Designing a Minibinder for a HIT Domain Protein

A proline juts from a loop of the target, a HIT domain-containing protein from Actinomycetes, and meets a helix of the 94-residue starting binder. Neighbouring loops and histidine-bearing strands fill out the site.

Target sequence: MTSTTGDCPICAKHRGEGSLIGGPLIWQDDNVVVYHKPPGPTGRVFLGHLFVETRRHAPHLDQLTDAEATTVGWAAARAARALTLVLGPEAVFSAIVGRGVPHFHQHVFARHPGTPRELNWMASNEWTDAPHGDAAELAELADRLRPHFTASGDAGQCERAGAGADVVPIGGGDAGAAGEA

Starting binder: GDEDEPREYVLALARSAKTGKYQLVVYDAEDPLYSDPAYFDFDTFEEAQAFIVENFGLPPERYKDLTPGEVFRASSRFTEAELRRIAAEYLAAQ

Co-folded model of the target and the binder:
């Protein structure tokens, strides 16, 4: 466990350092950053797993400022909506756990169609037929997710009616379905 | 750095219900949802078992062949640097 920003892998990622930097940035403001999970060591990644993180090294949920908490809530909802519209999952799940990395992060991730019913919601890594991608496929997904976080697009009605918000399914991405997490 | 510090990893060998082929998934047991795994694919159980023995040192009697959809799990302790080296060698052989 680290108690300083110098040892924290999430703080390192925010500086452009360390092993987590392969996850594309989806959205940010002064308080909050949203990333997709980076590919692992073999260059593959479960598609549709986002992290909502505070920029500040705040270890746990109870230590967020009111402004941070407000933006986290908004970003988590936008992440869930983006995943829903882009990937067409059966559901979007969210959890705040933080056991291994004490820098606030909220998981927001898709449960893809065809996910085995018996699969533990935390065991998506063990679903061999889950939708995975390489770095190029991940970059494409990130490009499709980003418009759903635009502040100009969040005025009440703008995401519903043809104001330029376009959502297309990821080609081939619905086969094999995602793990329950 | 921290990539040289031993950590606990799960090794999960799964057989696809769809294709009947095998995948070894290796992920950090201490933070299983945050880090994405290494994925190693094999056509046969014997290839998967040999890979596990050679690279992770688990005894071959720890694994038995799987029915489609079945998963076998073990754990082992090694460094992120070792995992990255194994992954790089695997990818180069593809």
């Amino acid at each position: 466990m680290t108690s300083t920003t110098g040892d924290c892998p999430i703080c390192a990622k925010h500086r452009g350092e360390g092993s987590l930097i392969g996850g594309p940035l989806i959205w940010q403001d002064d308080n909050v950053v949203v990333y997709h999970k980076p590919p692992g060591p073999t260059g593959r990644v479960f598609l549709g797993h986002l992290f909502v993180e505070t920029r500040r090294h705040a270890p746990h949920l109870d230590q967020l400022t009111d402004a941070e908490a407000t933006t986290v809530g908004w970003a988590a909802a936008r992440a869930a909506r983006a995943l829903t519209l882009v990937l067409g999952p059966e559901a979007v799940f969210s959890a705040i756990v933080g056991r291994g990395v004490p820098h606030f992060h909220q998981h927001v991730f898709a449960r893809h169609p065809g996910t085995p019913r018996e699969l533990n919601w935390m065991a998506s890594n063990e679903w061999t037929d889950a939708p995975h991608g390489d770095a190029a496929e991940l970059a494409e997904l990130a490009d499709r997710l980003r418009p759903h976080f635009t502040a100009s697009g969040d005025a009440g009605q703008c995401e519903r009616a043809g104001a330029g918000a376009d959502v297309v399914p990821i080609g081939g991405g619905d086969a094999g379905a995602a793990g329950e997490a | 750095g921290d990539e040289d510090e031993p950590r606990e990893y799960v090794l999960a060998l799964a057989r696809s219900a769809k294709t009947g082929k095998y995948q070894l998934v290796v992920y950090d047991a201490e933070d299983p949802l945050y880090s994405d795994p290494a994925y190693f694919d094999f056509d046969t159980f014997e290839e998967a078992q040999a890979f596990i023995v050679e690279n992770f040192g688990l005894p071959p009697e720890r694994y038995k062949d799987l029915t489609p959809g079945e998963v076998f799990r073990a754990s082992s302790r090694f460094t992120e640097a070792e995992l990255r080296r194994i992954a790089a060698e695997y990818l180069a052989a593809q």

All structures and binding changes here are computer predictions, not measurements. Each design swaps residues in the incumbent, the best binder so far, and is compared with it.

Design 1. Problem: Binder Ala87, in the second helix, rests against target Pro41. What does A87S do? Solution: The swap is predicted to be neutral, and the incumbent stays. Serine keeps the contact, probably because it is only a little larger than alanine.

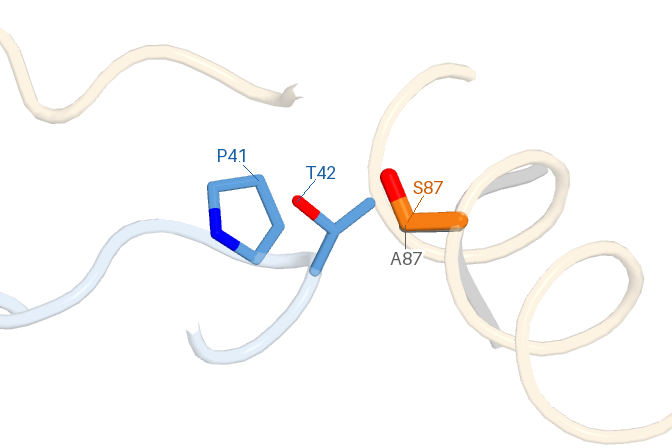
A87S near target Pro41 and Thr42, with the old side chain gray, the new one orange and target residues blue. Dashes in these pictures mark polar contacts in a single prediction; the text goes by what most predictions agree on, which may be fewer bonds.

Design 2. Problem: Further along that helix, binder Leu91 lies against target Thr42. How does L91F fare? Solution: Predicted affinity falls sharply. Phenylalanine only grazes Thr42, suggesting that a flat ring cannot reproduce the fit of branched leucine, although both are hydrophobic.

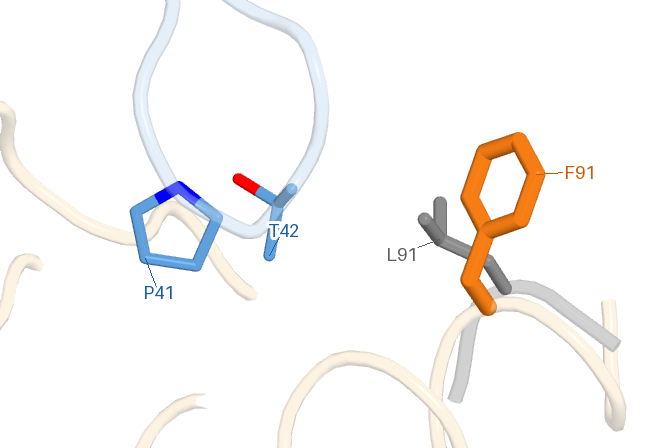
L91F near target Pro41 and Thr42.

Design 3. Problem: Binder Phe40, in the third strand, also touches target Thr42. What follows from F40D? Solution: The predicted effect is negative. Aspartate forms a salt bridge with target Arg44, but the binder shifts, gaining contacts through its Asp31 while losing backbone hydrogen bonds to target Lys37 and Asn125. The charge pair apparently cannot replace the ring's packing.

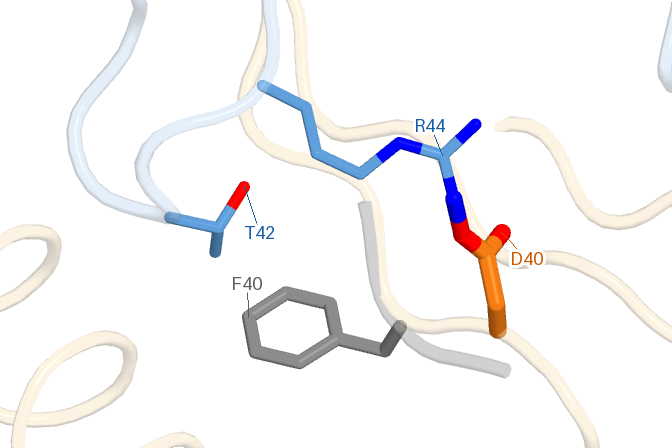
F40D near target Thr42 and Arg44.

Design 4. Problem: Binder Tyr27, in the second strand, touches target Asn125 and hydrogen-bonds to Glu126. Binder Tyr39, in the third, meets target Arg44 and His132 and bonds through its backbone to Thr42. What do Y27S and Y39E do together? Solution: Predicted affinity is lower. Glutamate keeps the hydrogen bonds and pairs with Arg44, but serine no longer reaches Glu126. That loss may be the cause, though neither swap is tested alone.

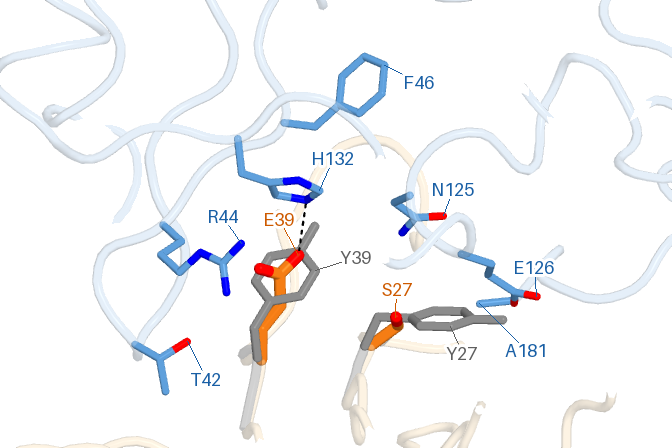
Y27S and Y39E near target Thr42, Arg44, Asn125, Glu126 and His132.

Design 5. Problem: Binder Gln23, in the second strand, touches target Thr128, while binder Tyr39 meets target Thr42, Arg44 and His132. What about Q23Y with Y39Q? Solution: The pair is predicted to be harmless but no improvement, so the incumbent stays. Tyrosine still touches Thr128. Glutamine gives up His132 but keeps the backbone bond to Thr42, which may matter more than a ring at position 39.

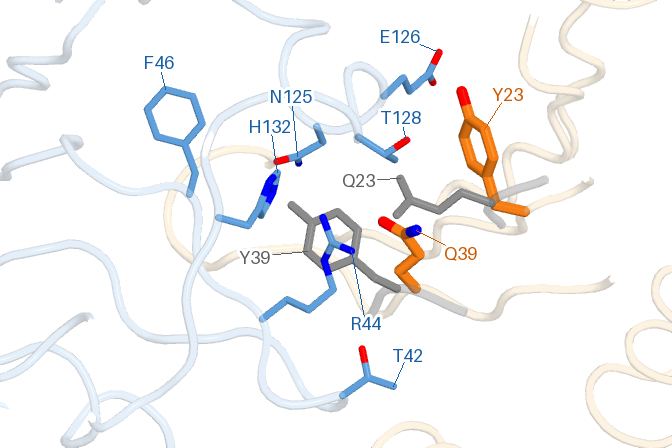
Q23Y and Y39Q near target Thr42, Arg44, Thr128 and His132.

Design 6. Problem: Binder Ala87 sits against target Pro41. What happens with A87L? Solution: The swap is predicted to be highly deleterious, and no reliable bound arrangement emerges. Since serine is tolerated, the likely explanation is that leucine is too bulky for the gap between helix and proline.

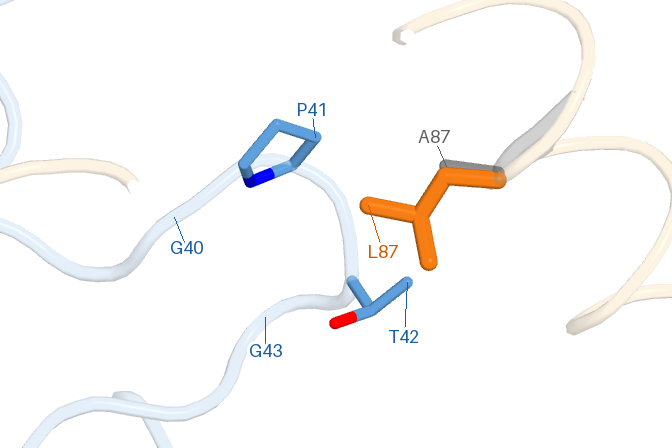
A87L, laid onto the incumbent's pose, near target Gly40, Pro41, Thr42 and Gly43.

Design 7. Problem: Binder Leu33, in a loop, touches target Met122 and bonds through its backbone to Lys37, while binder Ala87 meets target Pro41. How do L33I and A87W fare? Solution: Predicted affinity is far lower, and the binder cannot be placed with confidence. Tryptophan plausibly crowds Pro41, as leucine seems to, but isoleucine's share is unknown.

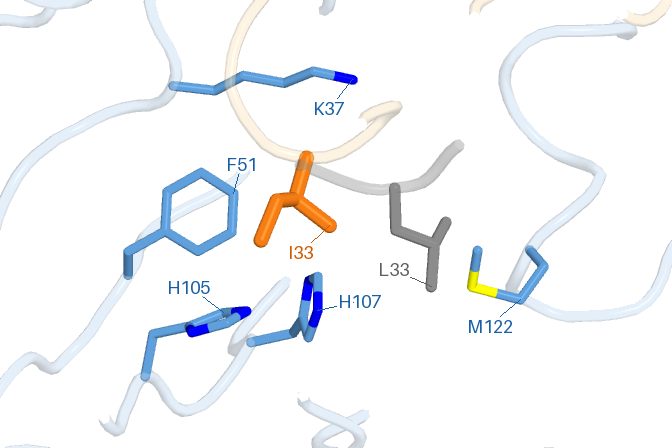
L33I near target Lys37, Phe51, His105, His107 and Met122.

Design 8. Problem: Binder loop residue Tyr34 nestles among target Ile10, Leu20, Phe51 and His105, hydrogen-bonding to Lys13 and Glu53. Binder Leu83, in the second helix, touches target Pro41. What comes of Y34D with L83F? Solution: The predicted effect is strongly negative. The binder sits differently, with aspartate pairing with target Lys37 and phenylalanine finding no lasting partner. Removing a ring from a largely hydrophobic pocket is probably costly, though either swap could contribute.

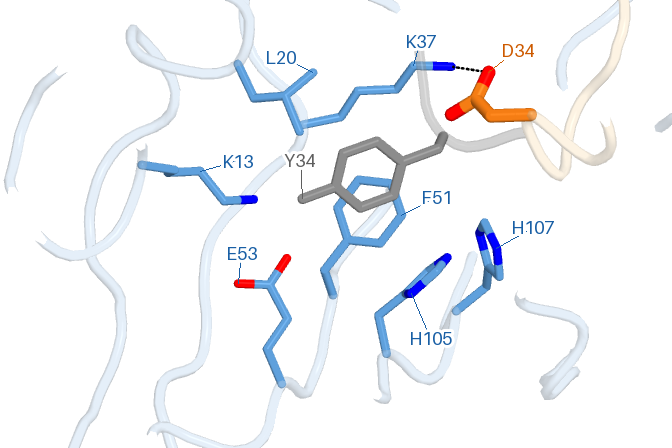
Y34D near target Lys13, Leu20, Lys37, Phe51, Glu53 and His105.

Design 9. Problem: Binder Tyr39 touches target Arg44 and His132, and its backbone bonds to Thr42. What does Y39P do? Solution: Predicted affinity falls steeply. Proline hardly reaches Thr42, and binder Asp41 loses its salt bridge to Arg44. Proline lacks a backbone NH and suits strands poorly, which could explain why it loses a bond that glutamate and glutamine keep.

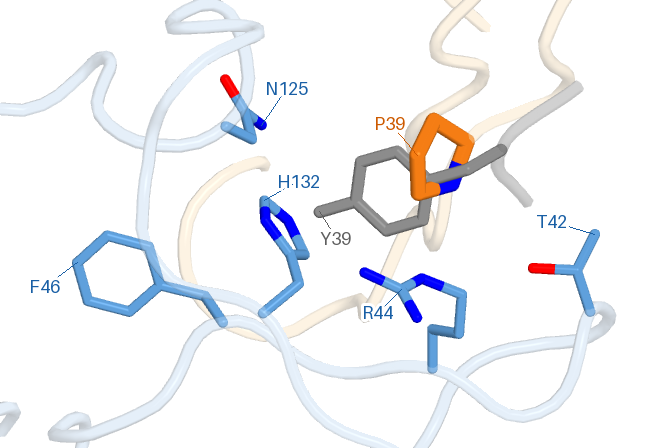
Y39P near target Thr42, Arg44 and His132.

Design 10. Problem: Binder Phe40 leans on target Thr42. What is the effect of F40R? Solution: It is predicted to be very harmful. Arginine makes scant contact with Thr42, and packing against target Pro41 and Asn125 loosens elsewhere. With both charges faring poorly, this position appears to favor a nonpolar surface.

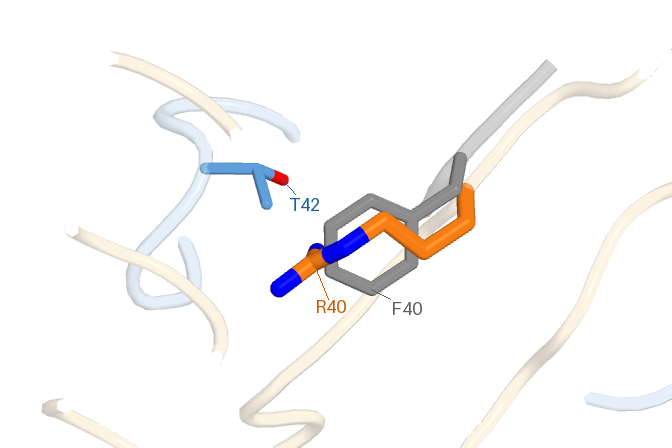
F40R near target Thr42.

Design 11. Problem: Binder Pro37, just before the third strand, touches target Asn125. How does P37H fare? Solution: Predicted affinity rises, and this becomes the incumbent. Histidine keeps the contact and hydrogen-bonds to target Lys37 and Asn125, which proline's side chain cannot do. Binder Ala17 and Ser35 gain backbone bonds to target Asp129 and Lys37, respectively, while binder Pro32 loses its bond to Asn125. The benefit may therefore come partly from the loops resettling.

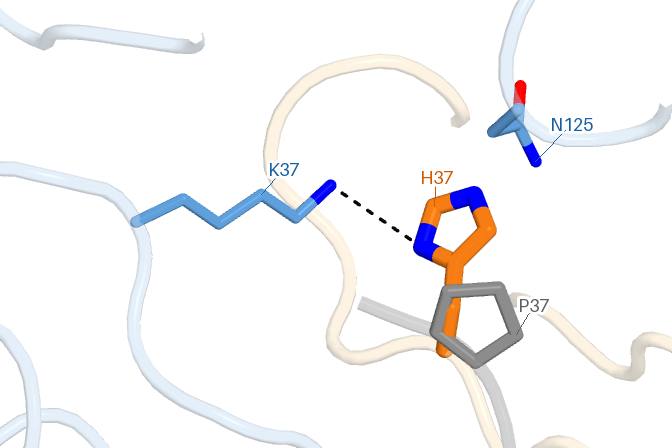
P37H near target Lys37 and Asn125.

Design 12. Problem: In the second strand, binder Gln23 touches target Thr128, and binder Val25 now touches target Glu126. What do Q23M and V25Q bring? Solution: The pair is predicted to be beneficial and joins P37H in a new incumbent. Methionine stays against Thr128, while glutamine keeps its packing and hydrogen-bonds to the backbone of Glu126. Binder His37 loses its bond to target Lys37. The longer reach of a polar amide may explain the gain, but the swaps cannot be credited separately.

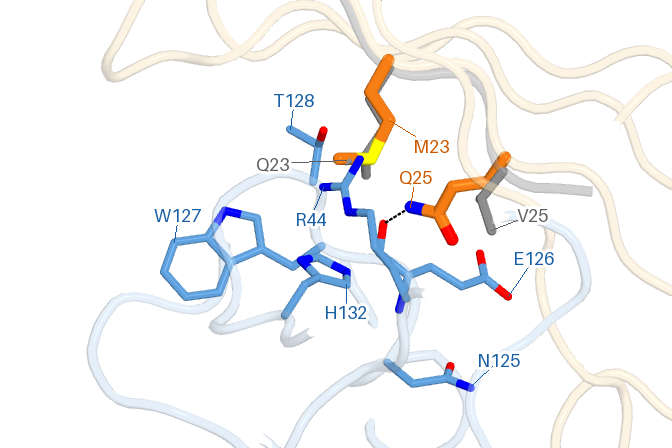
Q23M and V25Q near target Asn125, Glu126, Trp127 and Thr128.

Design 13. Problem: Binder Ala87 still meets target Pro41. What does A87L do in this incumbent? Solution: Predicted affinity is again far lower. Leucine touches target Pro41 and Thr42, but binder Ala38, Tyr39 and Phe40 lose their hold on those residues. The larger side chain seems to wedge the target loop away from the third strand.

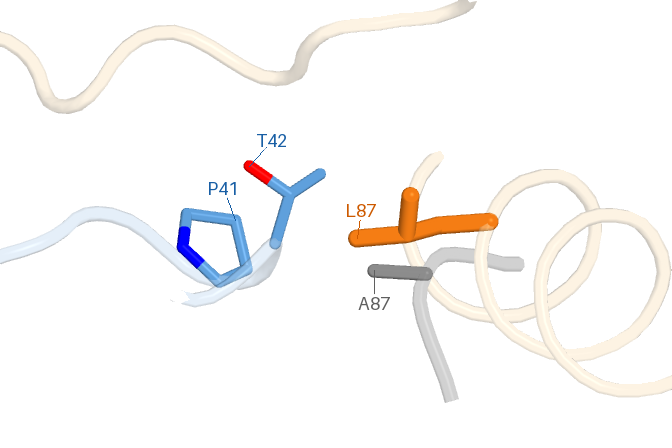
A87L near target Pro41 and Thr42.

Design 14. Problem: Binder loop residue Lys18 touches target Asp129. Binder Leu33 now lies among target His49, His107, Phe109 and Met122, with its backbone bonded to Lys37. What follows from K18N with L33D? Solution: The predicted effect is negative. Asparagine adds a backbone bond to Asp129, while aspartate keeps the Lys37 bond but packs only against His107. A short, charged side chain probably suits this greasy pocket poorly, though K18N may also contribute.

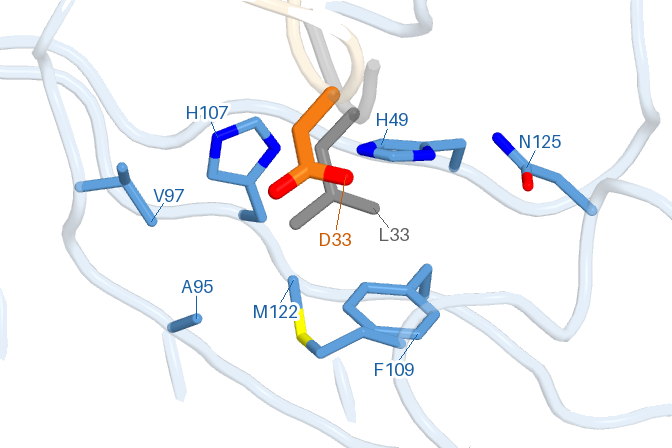
L33D near target His49, His107, Phe109 and Met122.

Design 15. Problem: Binder Tyr27 hydrogen-bonds to target Glu126, and binder Leu91 rests on target Thr42. How do Y27N and L91S fare? Solution: Together they are predicted to be strongly deleterious. Asparagine makes no persistent contact, serine merely brushes target Pro41 and Thr42, and binder Gln25 loses its bond to Glu126. Both replacements look too short, though their separate costs are unknown.

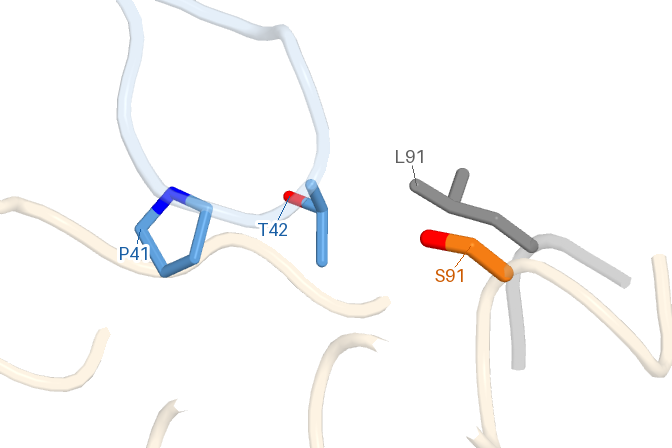
L91S near target Pro41 and Thr42.

The best binder overall is design 12, which carries P37H, Q23M and V25Q. Its interface is modelled with confidence, and its predicted binding is far better than that of the starting binder.

Final binder: GDEDEPREYVLALARSAKTGKYMLQVYDAEDPLYSDHAYFDFDTFEEAQAFIVENFGLPPERYKDLTPGEVFRASSRFTEAELRRIAAEYLAAQ

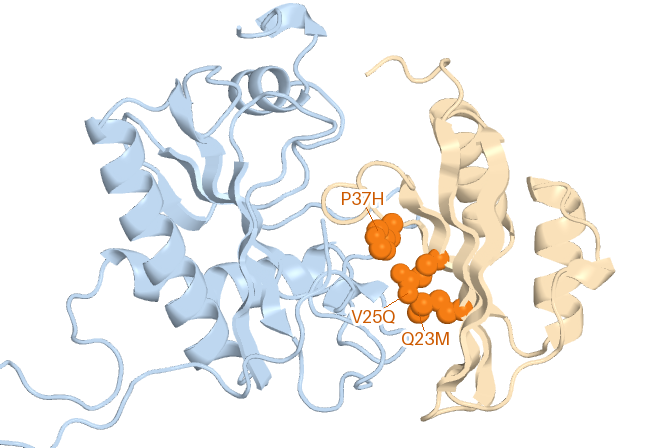
The final complex, with the target pale blue, the binder pale orange and the side chains that differ from the start shown as orange spheres.

The predictions favor a close fit around target Pro41 and Thr42. On the binder, that means a small residue at 87, leucine at 91, phenylalanine at 40 and a residue at 39 that preserves the backbone hydrogen bond. Along the target loop from Asn125 to Asp129, they favor binder histidine at 37 and, on evidence from paired swaps, glutamine at 25 with methionine at 23, and tyrosine at 27. Paired swaps also suggest keeping binder Leu33 and Tyr34 against the target's aromatic and histidine side chains.

The predictions argue against bulk at binder position 87, a ring at 91, proline at 39 and charge at 40. No design that trades a large packing residue for a new salt bridge is predicted to bind better.